Designing a minibinder against a Zn-ribbon domain-containing OB-fold protein from Bacillota

Target sequence: MEKLDFFAPRISADTKTFWEGCKEHKLEIQRCKKCGKLRWPAAFLCPDCLSSETEMQEMSGEGTLYSYVTFQKAFHPSVQDKVPYTVGVVEMEGGVRIISNIVDCEPEQLACNKKVKMKWMDCEEYTKPVFELVEEA

Starting binder sequence: GNGEIELVGPIKSVEELLEIVLKFKGVKREDIEILEEKKDKIIVKFKDGSITVALSYKKEPYYITANDYEFLEDFAFYILYLLQ

Modelled complex:
Amino acid sequence: MEKLDFFAPRISADTKTFWEGCKEHKLEIQRCKKCGKLRWPAAFLCPDCLSSETEMQEMSGEGTLYSYVTFQKAFHPSVQDKVPYTVGVVEMEGGVRIISNIVDCEPEQLACNKKVKMKWMDCEEYTKPVFELVEEA
Amino acid sequence: GNGEIELVGPIKSVEELLEIVLKFKGVKREDIEILEEKKDKIIVKFKDGSITVALSYKKEPYYITANDYEFLEDFAFYILYLLQ
């Protein structure tokens, strides 16, 4: 079933705008109008000041790899042919962190603080951002 | 069989990682059986079930293995959100 996705989006009323932006290939992150905090995932209230006044800020898609987990072995049939795969925390401009797949890399190439860039994964029912390593000169 | 995940992030020791595992499960030290405990490795079994978890450290990364896939997947996202 091509629709199986081990990191499928959890779309809700609070996150709908983010995923709609992704369909248009725009990475839009909530910004609190009161205190300026960028946040992900989307939430009704700002975690710092509890304001509900929110705007969207389009992000560049550039970032650095802050932390990550690589799944090396699986015994569950639904993911057996997908290992190894990596999920990472990517820090973008403004200090906001997003959790996403790190793709198109060998596990040995990964390290914290390496530069990554976003690319779009267009799926049948949704589009999601994923990240890949940026080769540095 | 066992599943395995490799973690790279701001974790200082296997002991700290164990405390995160306990917080994730919502249990206390008295609720686990320690099967092995060394400076860089600990294996525990939760008393209320059959899940066994091994935590070990080499020169980056940390290794986490368990006999339950859903535990590992849920824990991986938990620890990434915690460290975010």

All structures and effects on binding here are computed estimates, and none has been tested experimentally.

1. The starting binder is our first template, meaning the best design so far. We mutate its Glu73 to Arg and Leu80 to Ile, both in the second helix. Glu73 touches target Phe71, while Leu80 rests against target Tyr68, Val69, Val87 and Val89. Honestly, the mutant looks like a large step backward in predicted binding. No reliable complex emerges, so the charge reversal and the altered branching both remain suspects.

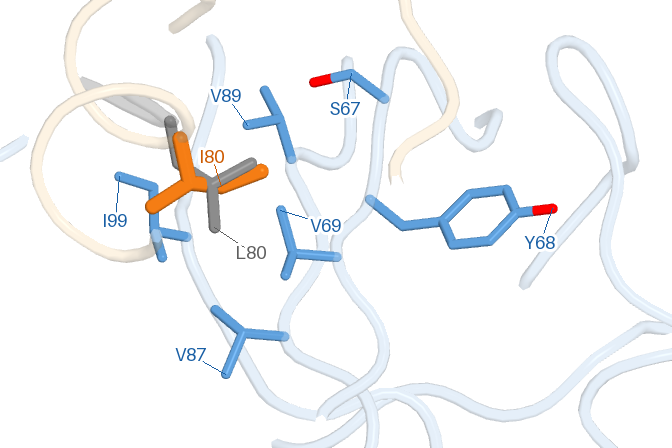
Leu80 to Ile near target Tyr68, Val69, Val87 and Val89, with the old side chain gray, the new one orange and target residues blue. Throughout, dashed lines are the polar contacts of just the one model drawn; a bond that most other predictions lack is treated as absent in the text.

2. Glu73 to Ala shortens the side chain beside target Phe71. Gln84 to Phe replaces the binder's last residue, which hydrogen-bonds to the backbone of target Trp40 and Arg97. With these mutations, the binder is predicted to rank far below the template. Its placement is uncertain, though Phe cannot supply those side-chain bonds and may be too bulky.

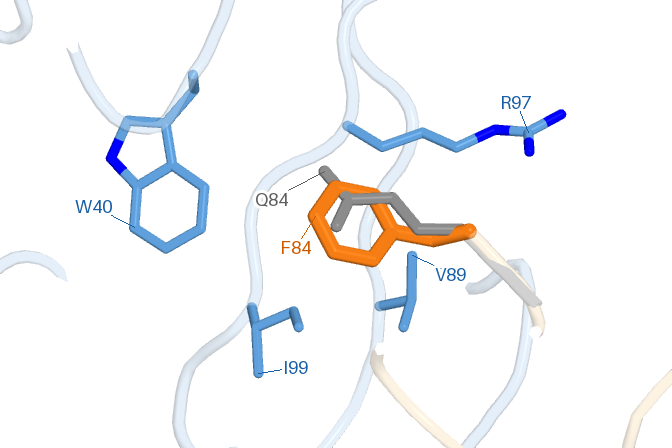
Gln84 to Phe near target Trp40, Arg97 and Ile99.

3. We mutate Asp68 to Ser, in a loop grazing target Phe75, and Phe77 to Asn, on the helix against target Phe7 and Val87. Our model suggests that this pair hinders recognition of the target. Neither new residue keeps a stable contact, and binder Val8 loses target Cys112. Small, polar Asn probably covers the hydrophobic patch poorly.

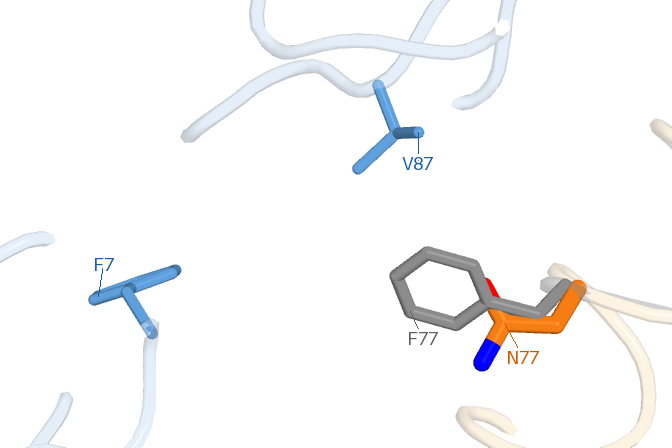
Phe77 to Asn near target Phe7 and Val87.

4. Asn2 to Gln lengthens a loop residue that brushes target Lys73 and Phe75. Leu72 to Phe enlarges a helix residue at the fringe of target Phe71. The modeled mutant looks like a major step backward. It cannot be docked with confidence, which such marginal contacts do not explain.

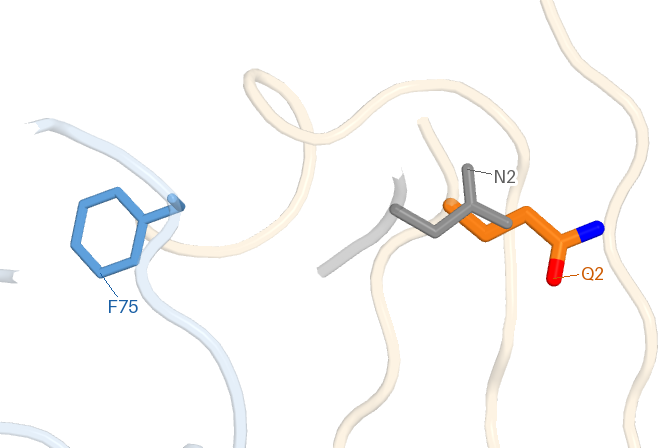
Asn2 to Gln near target Phe75.

5. The same peripheral positions take charges: Asn2 to Arg and Leu72 to Glu. Here the binder is expected to rank well below the template. Arg2 finds no lasting partner. Binder Glu72 and Glu73 meet target Phe75, and binder Phe77 reaches target Phe71, while binder Tyr69 and Ala76 lose target Val79 and Val69, respectively. Replacing hydrophobic Leu72 may disturb how the helix sits.

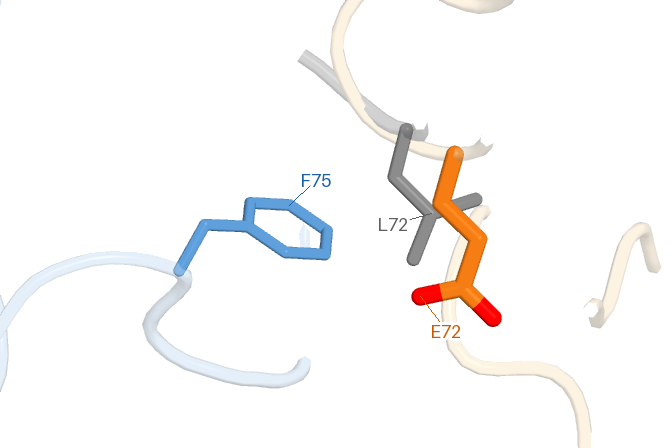
Leu72 to Glu near target Phe75.

6. Glu6 to Asp shortens a residue in the binder's first strand that pairs, backbone to backbone, with target Thr70 and hydrogen-bonds to target Gln72. Leu80 to Ser alters the residue facing the target's Tyr68 and valines. Our model suggests that the pair severely hinders recognition. No dependable complex results. Ser plausibly leaves the hydrophobic patch uncovered, and Asp generally suits strands poorly.

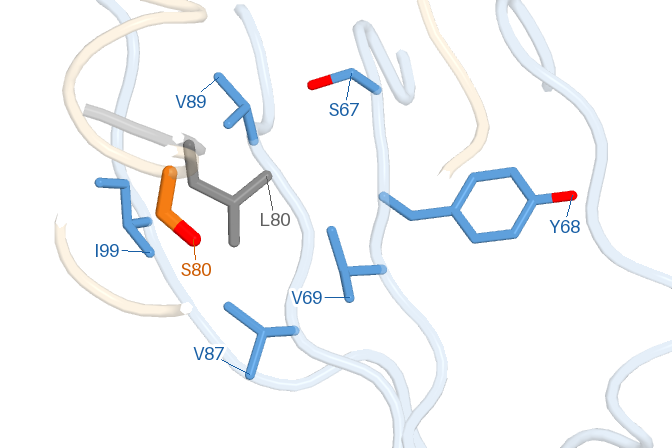
Leu80 to Ser near target Tyr68, Val69, Val87 and Val89.

7. Next come Ile5 to Thr and Leu7 to Trp, in the same strand. Both original residues touch target Val69, and Ile5 also meets target Phe71. Honestly, the prediction looks like a large setback. The binding arrangement is unresolved, but Thr may be too polar here, or Trp too large.

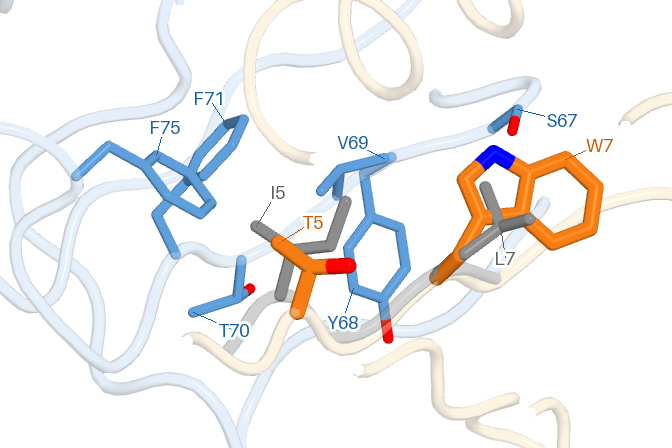
Ile5 to Thr and Leu7 to Trp near target Val69 and Phe71.

8. Glu73 to Gln removes the charge beside target Phe71, and Leu80 to Val shortens the side chain facing the target's valines. With both, the binder's predicted rank falls far below the template's. Again there is no trustworthy complex. Val may lack the reach of Leu, although every Glu73 substitution so far has also accompanied a steep drop.

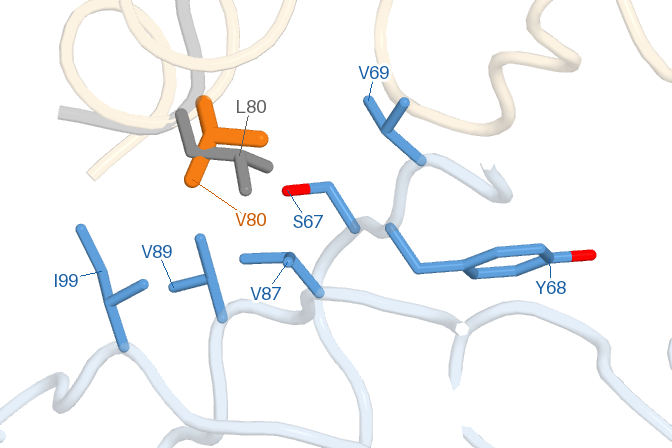
Leu80 to Val near target Tyr68, Val69, Val87 and Val89.

9. We mutate Gly3 to Pro, in the loop skimming target Lys73 and Phe75, and Val21 to Met, in the first helix with no regular target contact. Our model suggests that these enhance recognition, and the design becomes the template. Pro3 rests on target Phe75, and binder Leu83 gains a backbone hydrogen bond to target Arg97. Proline may stiffen the loop while covering the aromatic ring. Met21 stays off the interface, but an indirect contribution is possible.

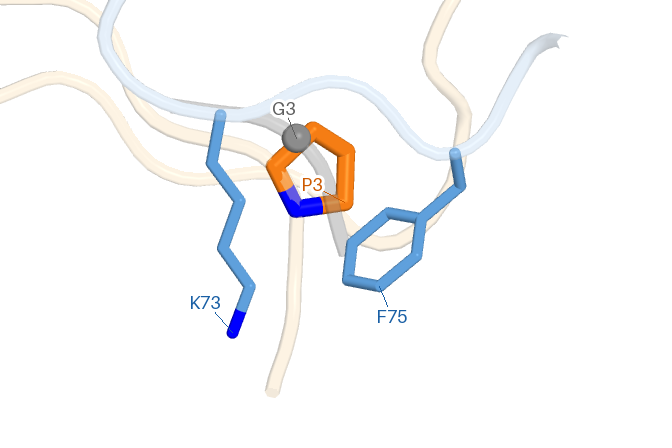
Gly3 to Pro near target Lys73 and Phe75.

10. Glu6 to Lys reverses the charge at target Gln72. Phe77 to Val removes a ring that now touches target Phe71 and Val87. The mutant looks like a step backward in computed binding. Lys6 keeps the strand pairing but loses the hydrogen bond to Gln72, and Val77 touches only target Leu4. As with Asn77, the missing ring is a plausible cause.

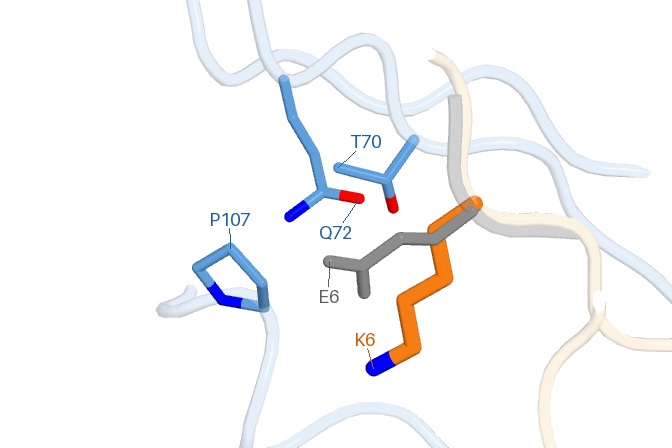
Glu6 to Lys near target Thr70 and Gln72.

11. Pro10 to Glu changes a loop residue lying on target Tyr66. Gln84 to Val replaces a residue that now touches target Arg97 and Ile99 and hydrogen-bonds to the latter's backbone. With these, the binder is predicted to rank alongside the template, which stays. Glu10 keeps Tyr66, while Val84 meets target Trp40, Val89, Arg97 and Ile99. Binder Glu73 gains target Phe6, and binder Tyr81 gains target Trp40. Extra packing may offset the lost bond.

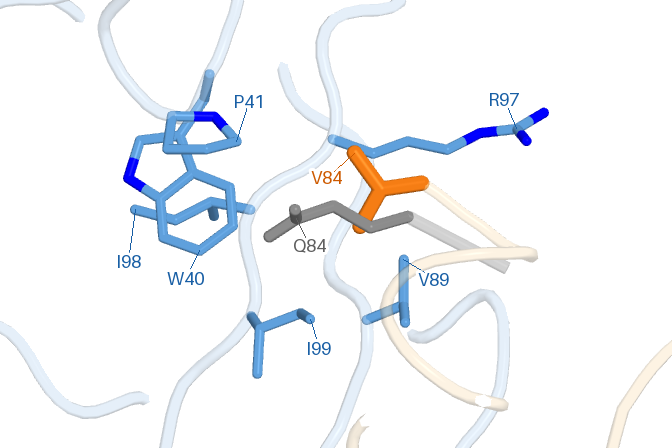
Gln84 to Val near target Trp40, Val89, Arg97 and Ile99.

12. We mutate Glu6 to Arg, opposite target Thr70 and Gln72, and Leu83 to Gln. Leu83, late in the second helix, touches target Tyr66 and bonds through its backbone to target Arg97. Our model suggests enhanced recognition, so both mutations enter the template. Arg6 preserves the strand pairing but drops the hydrogen bond to Gln72. Gln83 keeps the old contacts and adds a hydrogen bond to target Ser67, a plausible though unisolated source of the gain.

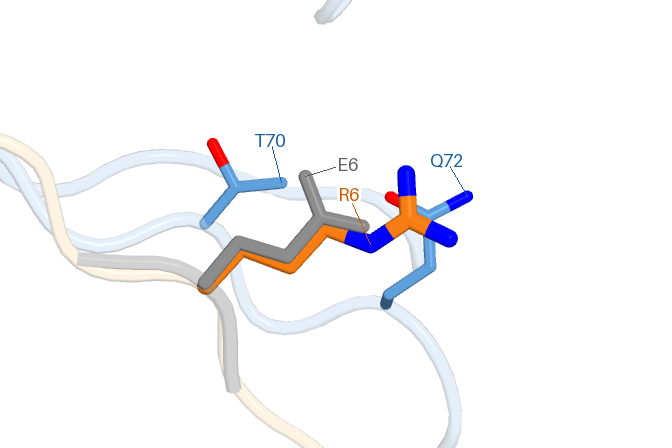
Glu6 to Arg near target Thr70 and Gln72.

13. Asn2 to Gln, at the edge of target Lys73, is paired with Leu80 to Ala. Leu80 now touches target Ile99 as well as Tyr68 and the valines. Honestly, this looks like a large predicted loss. Gln2 remains peripheral, while Ala80 retains only Ile99. The vacated hydrophobic patch is the likelier reason, though Gln2 also appeared in design 4.

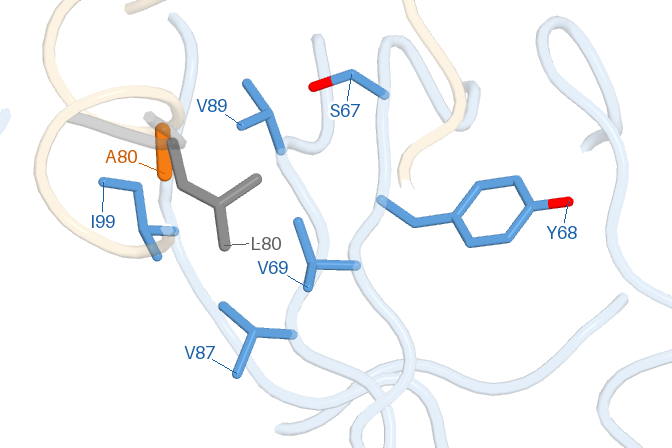
Leu80 to Ala near target Tyr68, Val69, Val87, Val89 and Ile99.

14. Phe77 to Tyr adds a hydroxyl to the ring on target Val87. Gln83 to Asp puts a charge beside target Tyr66, Ser67 and Arg97. The binder is expected to rank level with the template, which is retained. Tyr77 adds target Phe71, and Asp83 keeps its hydrogen bonds and adds target Val89. Binder Glu4 gains a hydrogen bond to target Gln72, while binder Leu7 loses target Val69. Both substitutions seem to preserve the essential chemistry.

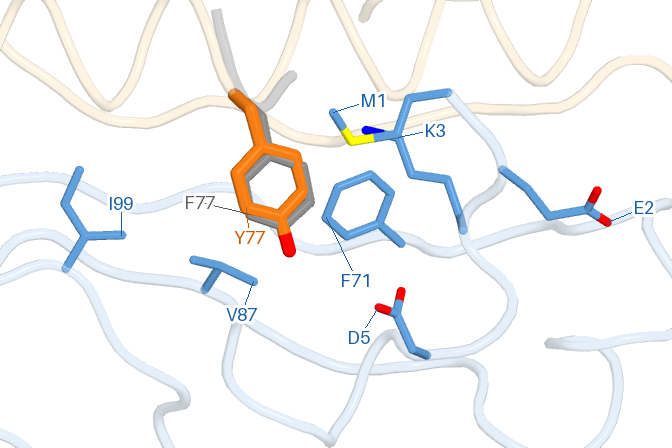
Phe77 to Tyr near target Phe71 and Val87.

15. We mutate Glu4 to Ala and Arg6 to Lys. Their backbones pair with target Gln72 and Thr70, and they lean on target Lys73 and Gln72, respectively. Our model suggests little effect on recognition, and the template stands. Ala4 loses Lys73, and binder Tyr69 and Ala76 lose target Val79 and Val69. The backbone pairing survives, which probably matters more than these side chains.

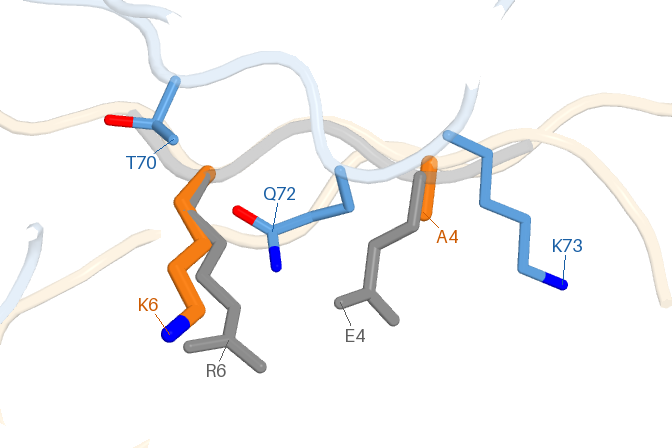
Glu4 to Ala and Arg6 to Lys near target Thr70, Gln72 and Lys73.

16. At the same strand positions, along target Thr70 to Lys73, we try Glu4 to Lys and Arg6 to Ser. The modeled mutant looks like a wash and is not carried forward. Lys4 pairs with the backbone of target Gln72 and Lys73, while Ser6 keeps Thr70 and hydrogen-bonds to Gln72. Backbone bonds can evidently persist through changes of size and charge.

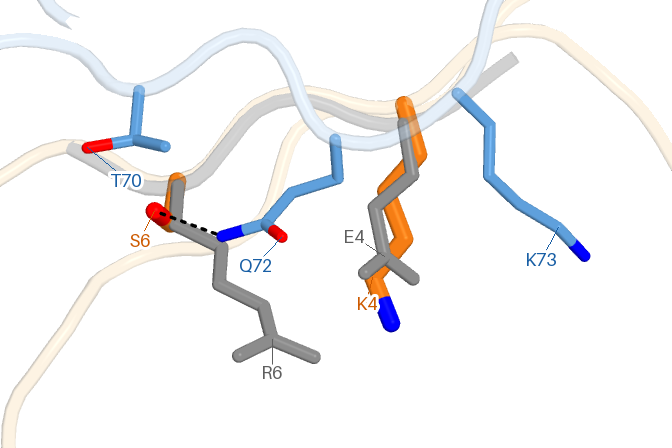
Glu4 to Lys and Arg6 to Ser near target Thr70, Gln72 and Lys73.

17. Phe77 to Tyr, on target Val87, now accompanies Gln84 to Ile. In this template Gln84 lies against target Trp40, Arg97 and Ile99 without hydrogen bonding. With this pair, the binder is predicted to rank above the template and replaces it. Tyr77 keeps Val87, and Ile84 extends its packing to target Ile98. Binder Val8 gains a backbone hydrogen bond to target Ser67, and binder Tyr81 reaches target Pro41. Ile may fill this largely hydrophobic site better than Gln, though Tyr77 could contribute.

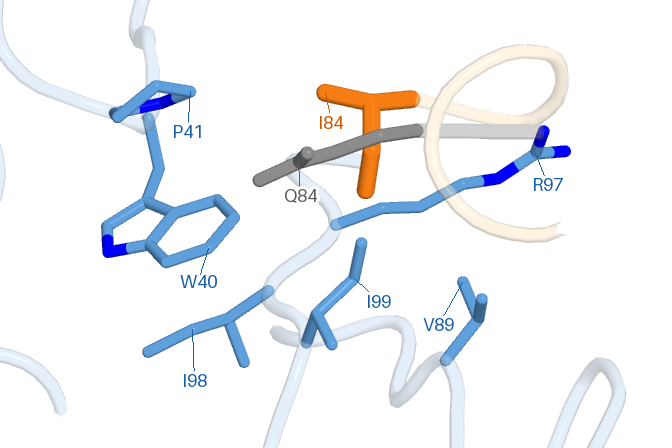
Gln84 to Ile near target Trp40, Arg97, Ile98 and Ile99.

18. Val8 to Thr changes a strand residue that touches target Tyr68 and Cys112 and bonds through its backbone to target Ser67 and Tyr68. Leu80 to Met puts a flexible chain against the target's Tyr68, valines and Ile99. Our model suggests that the pair greatly hinders recognition, so the template stays. Thr8 loses the Ser67 bond and Met80 loses Tyr68. Leucine's shape may matter as much as its hydrophobicity, although Thr8's polarity could share the blame.

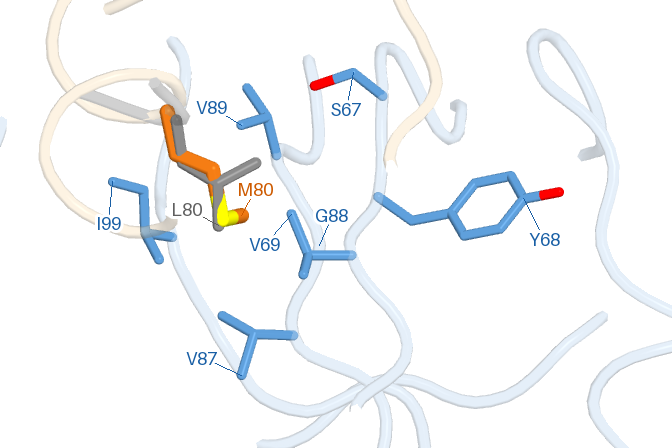
Leu80 to Met near target Tyr68, Val69, Val87, Val89 and Ile99.

Design 17 is the best overall, with a confidently modeled interface and predicted binding far better than the start. It carries Gly3 to Pro, Glu6 to Arg, Val21 to Met, Phe77 to Tyr, Leu83 to Gln and Gln84 to Ile.

Final binder sequence: GNPEIRLVGPIKSVEELLEIMLKFKGVKREDIEILEEKKDKIIVKFKDGSITVALSYKKEPYYITANDYEFLEDFAYYILYLQI

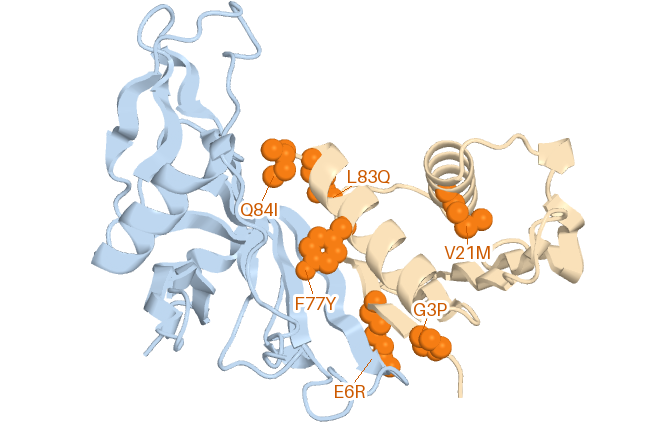
The final complex, with the target pale blue, the binder pale orange and side chains that differ from the start as orange spheres.

The predictions favor a binder strand that pairs through positions 4, 6 and 8 with target Gln72, Thr70 and Tyr68. Side chains at 4 and 6 can vary, while hydrophobic Ile5, Leu7 and Val8 are best kept. Just before the strand, Pro3 covers target Phe75.

On the second helix, the predictions favor Leu80 against the target's Tyr68, valines and Ile99, an aromatic ring at 77 against target Val87, and Gln or Asp at 83 to bond with target Ser67. Binder Tyr69 and Tyr81 extend the interface to target His76 and Trp40, respectively. At the terminus, Ile84 suits the site between target Trp40 and Ile99.

The predictions argue against replacing Leu80, shrinking position 77, or putting large rings at 7 or 84. Changes to binder Asn2, Leu72 and Glu73 also accompany steep predicted losses. Because mutations always come in pairs here, each single-position preference remains an inference.